The target is the nitrogen regulatory protein PII from Desulfosporosinus, a member of a family of signalling proteins that help control nitrogen metabolism.

Target sequence: MKIIECIVRPSKVAAIQRSLSGYGVRGMTLTNVLGCGSQKGITEFYRGYSITNDFFIKTKIELLVADEVVHYLVEVINTIANTGEPGDGKVFISNIENAVRIRSFECGNMVI

The starting binder is a 68-residue minibinder with this sequence: NEFKRMLAKEYEENQQMFKEIKKEMEKALKNGGGKMSPEERKKIRKNLKRMEKEMEEAEKVVKEEMAQ

The site on the target spans a helix carrying P10, S11, V13, A14, Q17 and R18, strand residues including L30, N32, L34 and D54 to T59, and a stretch from Q39 to N53. Two binder helices lie across it. All structures here are models, and every gain, loss or preservation of binding is computed rather than measured. Replacements always refer to the binder, and each variant is compared with the reference, the best design up to that point.

F3Y/E65R is predicted to diminish binding sharply. In the starting design, binder F3 rests against target A14 and Q17, while binder E65 forms a salt bridge with target R18. Arginine at 65 would put a positive charge opposite another, a plausible cost, but the variant has no reliable docked structure in which to check this.

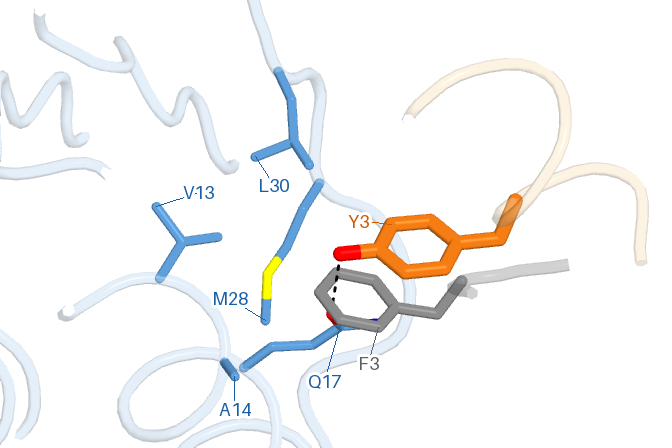
F3Y is shown near target V13, A14, Q17 and L30, with the old side chain in gray, the new one in orange and target residues in blue. Only one of the repeated predictions is pictured each time, with dashes for its possible hydrogen bonds; a bond that most other predictions lack is treated as absent in the text.

For F3I/M17V/E54Q, the predicted effect is strongly negative. Isoleucine and valine shorten the side chains that reached the target helix and target L34, and glutamine removes the charge that paired with target R9. Any of these could matter, and the model cannot place this binder with confidence either.

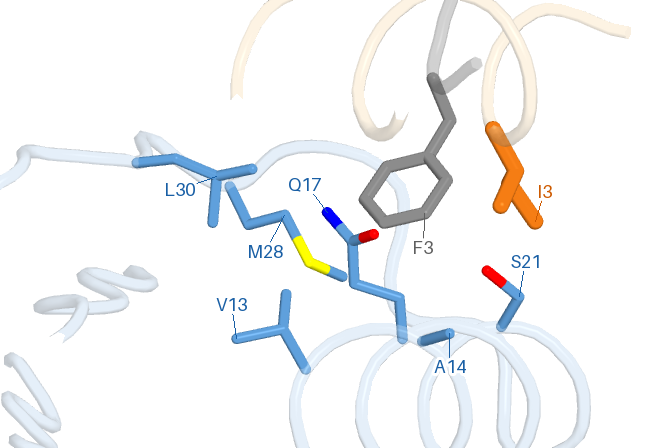
F3I is shown with target V13, A14, Q17 and L30.

I44L/E57Y is a poorer predicted binder. Binder I44 originally lies against target I51 and T52, and binder E57 only grazes target S11. The new binding mode is uncertain, so contacts cannot explain the decline.

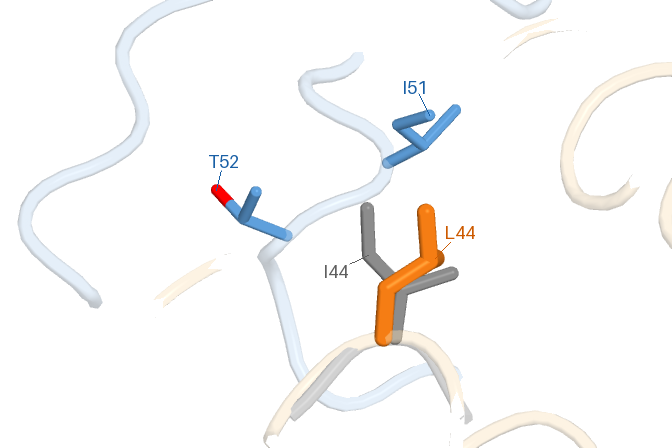
I44L is shown with target I51 and T52.

N14Q/E24A is predicted to boost binding. Binder N14 touched only target I57, whereas glutamine, one methylene longer, also reaches target P10 and N32 and forms a hydrogen bond with T59. Position 24 remains marginal, trading a faint contact with target Y46 for faint ones with F45 and I51. The longer reach at 14 is a likely explanation, although the two replacements are not tested apart. This variant becomes the reference.

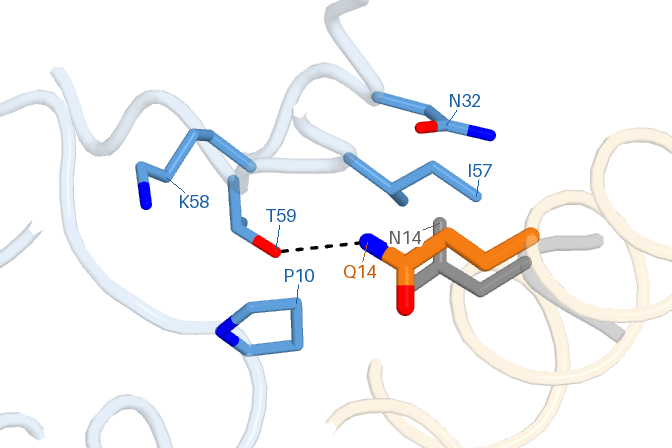
N14Q is shown with target P10, N32, I57, K58 and T59.

I44M/A58G/Q68L is predicted to bind more weakly. Methionine keeps the contacts of binder I44, but glycine gives up the contact of binder A58 with target P10, and leucine loses the hydrogen bond from binder Q68 to target R18. Glycine may also loosen the second helix, whose M55 no longer meets target I57.

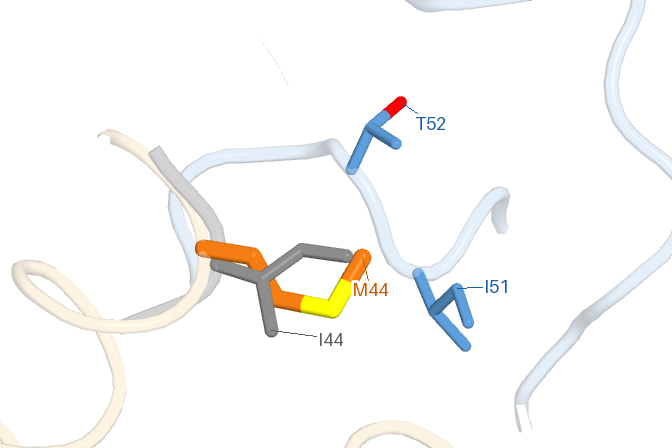
I44M is shown with target I51 and T52.

M17F/R50V is a much poorer predicted binder. Phenylalanine keeps the methionine's contacts with target L34, Y46 and I57 and adds N32 and V33. Valine, however, cannot stand in for binder R50, which hydrogen-bonds to the backbone of target F55 and leans on F56. Contacts at the start of the first helix also rearrange, so the added aromatic surface may come at the expense of fit elsewhere.

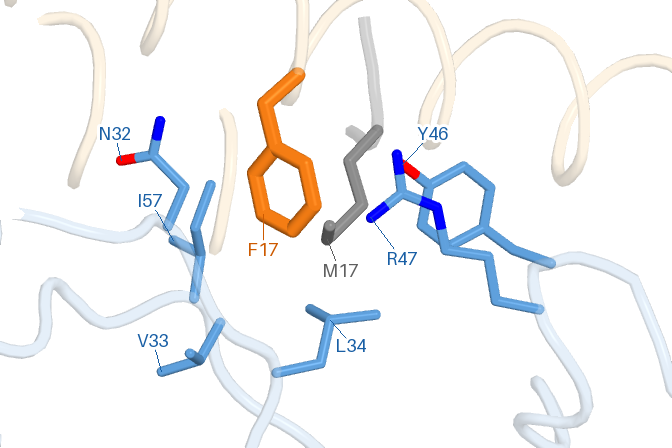
M17F is shown with target N32, V33, L34, Y46 and I57.

The predicted effect of E10V/K27G is positive. Valine gives up the glutamate's hydrogen bond to the backbone of target N32 but stays against L30 and N32, perhaps sparing the cost of burying a charge beside a leucine. Glycine removes only a slight contact with target E44. Meanwhile, binder Q14 gains a hydrogen bond to the backbone of target K58. Both replacements pass into the new reference.

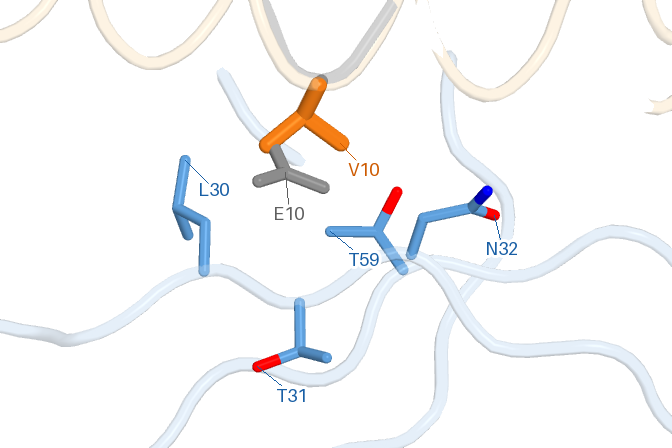
E10V is shown with target L30, T31, N32 and T59.

Q14M/A28Y is predicted to bind far more weakly. Methionine covers the same target residues as binder Q14 (P10, N32 and I57) but has no amide to bond with K58 and T59. Tyrosine at 28 makes new contacts with target I42 and E44, while binder L7 and M17 lose target V13 and L34. Filling the space at 14 may not be enough without the polar bonds.

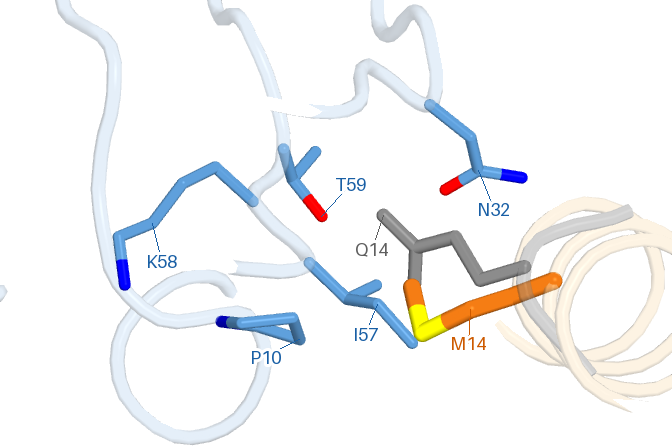
Q14M is shown with target P10, N32, I57, K58 and T59.

With Q14N/R50Y, predicted binding drops steeply. The shorter asparagine hydrogen-bonds to target N32 in place of K58 and T59, and no longer reaches P10. Tyrosine at 50 bonds to target R9 and the backbone of P86, leaving F55 and F56. Both positions find new partners, which appear to be poor substitutes for the old ones.

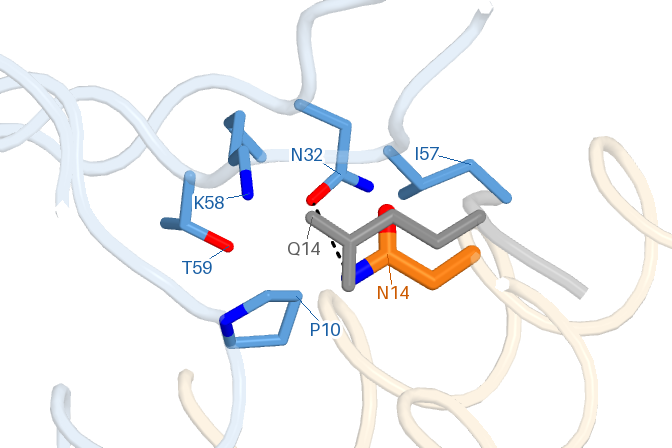
Q14N is shown with target P10, N32, I57, K58 and T59.

F3S/I21W/E65W is predicted to diminish binding. Serine exchanges the ring contacts of binder F3 for a hydrogen bond to target Q17. Tryptophan at 21 bonds to the backbone of target F55 but loses the isoleucine's nonpolar contacts with L34, Y46 and F55, and tryptophan at 65 touches target R18 without a salt bridge. The whole binder shifts, making the cost hard to assign.

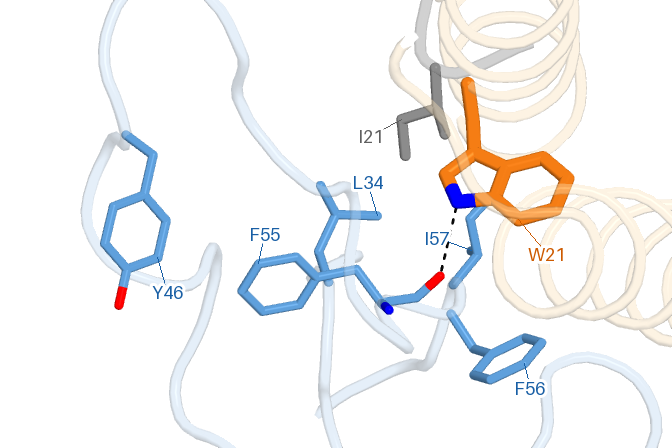
I21W is shown with target L34, Y46, F55 and I57.

For I21Q/E65D, the predicted effect is large and negative. Aspartate preserves the salt bridge to target R18 but loses the contact with A14. Glutamine at 21 stays by target F55 and bonds to its backbone, leaving L34 and Y46. The binder again moves on the site, which suggests that the compact, nonpolar I21 helps seat it.

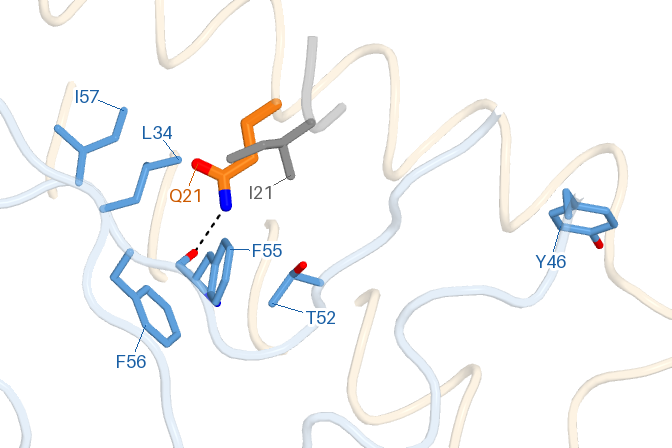
I21Q is shown with target L34, Y46, F55 and I57.

Q14N/K43R is a far poorer predicted binder. Arginine turns the faint contact of binder K43 with target D54 into a salt bridge, while asparagine once more bonds to target N32 and loses P10, K58 and T59. Two sharply weaker predictions now share Q14N, pointing to the shorter amide as the probable liability.

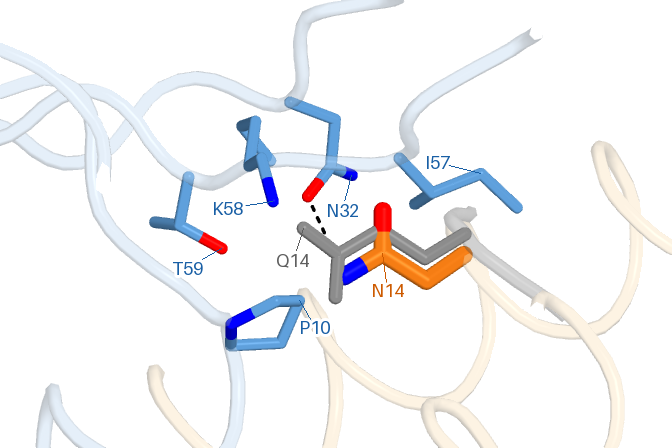
Q14N is shown beside target P10, N32, I57, K58 and T59.

Q14R/E65Q is predicted to bind more weakly. Arginine at 14 still touches target P10 and I57 but makes neither of the glutamine's hydrogen bonds. Glutamine at 65 stays against target A14 and, being neutral, forfeits the salt bridge to R18. Either loss could account for the result.

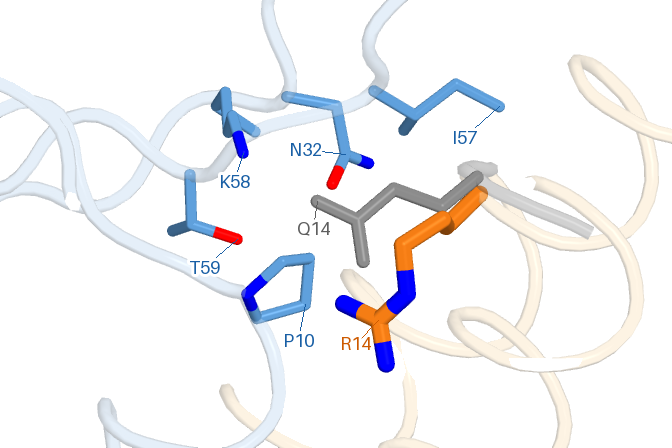
Q14R is shown with target P10, N32, I57, K58 and T59.

L7F/E20M/I44M is predicted to diminish binding substantially. Phenylalanine extends the contact of binder L7 from target V13 to A14. Methionine at 20 loses the glutamate's hydrogen bond to target Y46 and salt bridge to R47, and methionine at 44 only brushes target I51 and N53. Binder Q14 also loses contact with target I57, so the disturbance spreads beyond the replaced residues.

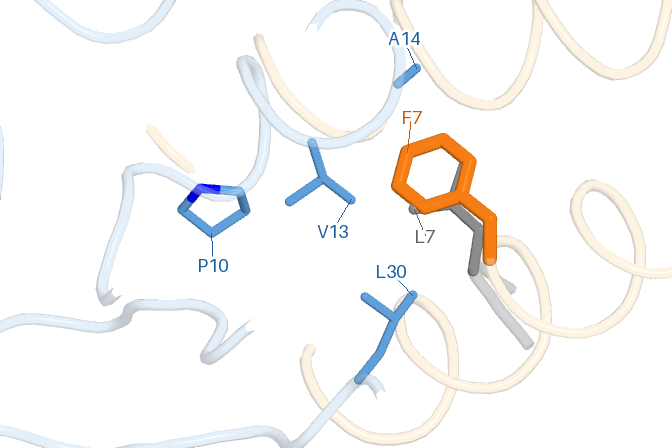
L7F is shown with target P10, V13, A14 and L30.

M17Q/K43R/V61S is a better predicted binder. Glutamine at 17 keeps the contact with target L34, loses I57 and adds a hydrogen bond to N32. Serine at 61 stays against target S11 and now bonds to its backbone, while binder R43 lies along target Q39. The new hydrogen bonds may contribute, though no replacement is isolated, and the gain comes even as binder E20 loses its bonds to target Y46 and R47. All three replacements enter the reference.

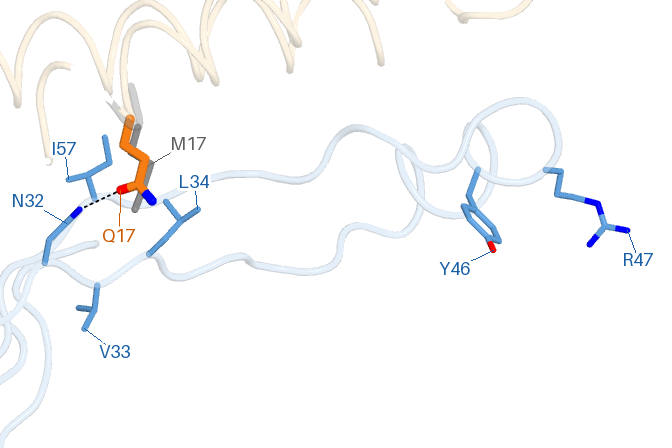
M17Q is shown with target N32, L34, Y46, R47 and I57.

Q17L/A58H leaves predicted binding essentially unchanged, and the reference stays as it is. Leucine loses the hydrogen bond to target N32 but touches both L34 and I57, and binder E20 recovers its bonds to target Y46 and R47. Histidine meets target P10 just as alanine did. Position 17 seems able to trade a polar contact for a nonpolar one, at least in this combination.

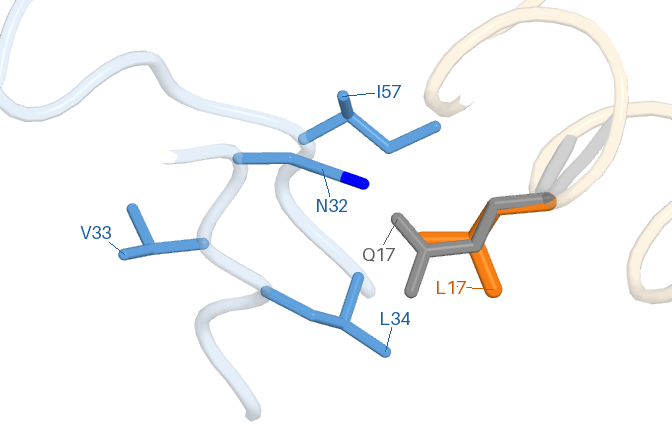
Q17L is shown with target N32, V33, L34 and I57.

The predicted effect of N31H/K35E is about neutral, so neither replacement is kept. Histidine at 31 gains only a glancing contact with target Y46. Glutamate at 35 replaces a lysine that skimmed target F45, and it brings a negative charge near target E44. Both positions lie at the rim of the interface, which probably explains the tolerance.

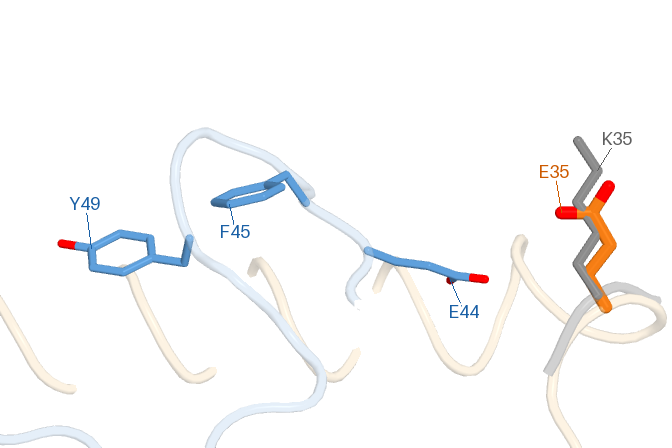
K35E is shown with target E44, F45 and Y49.

F3W/Q14K/E65R is predicted to bind much more weakly. Tryptophan leaves target V13, A14 and L30, keeping Q17 and turning toward G27 and M28. Lysine at 14 retains the bond to the backbone of target K58 and adds one to N32, but misses T59. Arginine at 65 bonds to target Q17 and sits against R18, putting like charges where a salt bridge was. Each change offers a plausible cost.

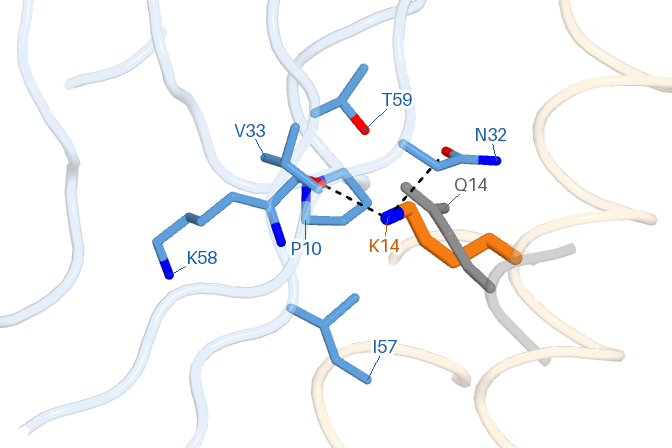
Q14K is shown with target P10, N32, I57, K58 and T59.

For Q17M/K35E, the predicted effect is negative. Methionine keeps target L34 but loses the hydrogen bond to N32 and, unlike leucine, does not pick up I57. Binder E35 makes no lasting contact, and binder F3 loses target L30. Since K35E was part of a neutral variant, the methionine is the likelier cause.

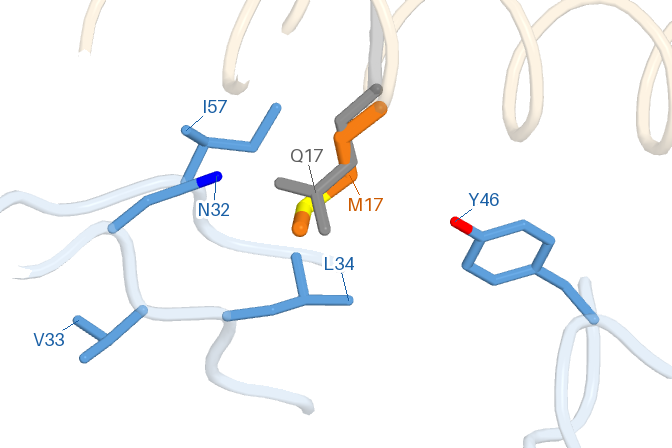
Q17M is shown with target N32, L34, Y46 and I57.

The best design overall carries E10V/N14Q/M17Q/E24A/K27G/K43R/V61S. It is predicted to bind far more tightly than the starting design, and its interface is modelled with confidence.

Final sequence: NEFKRMLAKVYEEQQQQFKEIKKAMEGALKNGGGKMSPEERKRIRKNLKRMEKEMEEAEKSVKEEMAQ

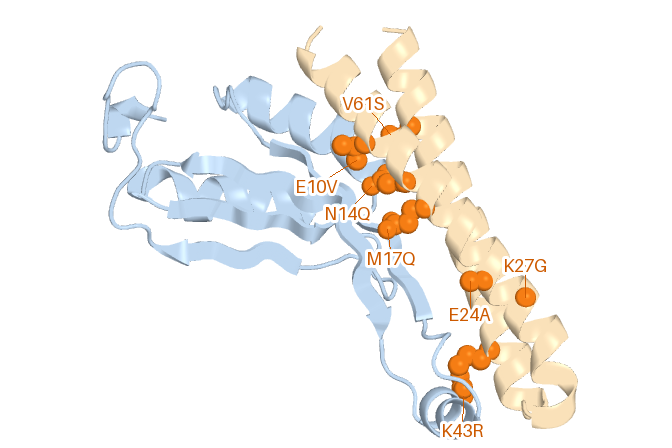
The final complex is shown with the target in pale blue, the binder in pale orange and the side chains that differ from the start as orange spheres.

Because the replacements came in groups, the preferences of this target are inferences from the predictions. The clearest is for glutamine at binder position 14, long enough to lie among target P10, N32 and I57 while hydrogen-bonding to T59 and the backbone of K58. Every alternative there lacks the T59 bond and belongs to a poorer predicted binder.

Around that position, the predictions favor nonpolar side chains of the right size: binder F3, M6, L7 and V10 over target V13, A14 and L30, and binder I21, M25, M51 and M55 over target L34, F55 and I57. Position 17 does well with a glutamine that bonds to target N32 or a leucine that reaches I57. Along the second helix, the favored design has R50 bonded to the backbone of target F55, a small hydroxyl side chain at 61 beside target S11, and glutamates at 54 and 65 opposite target R9 and R18.

The predictions argue against a positive charge at binder position 65, against giving up binder F3, I21 or R50, and against assuming that a larger aromatic side chain helps simply because it touches more. Rim positions 31 and 35 appear to offer some freedom but little gain.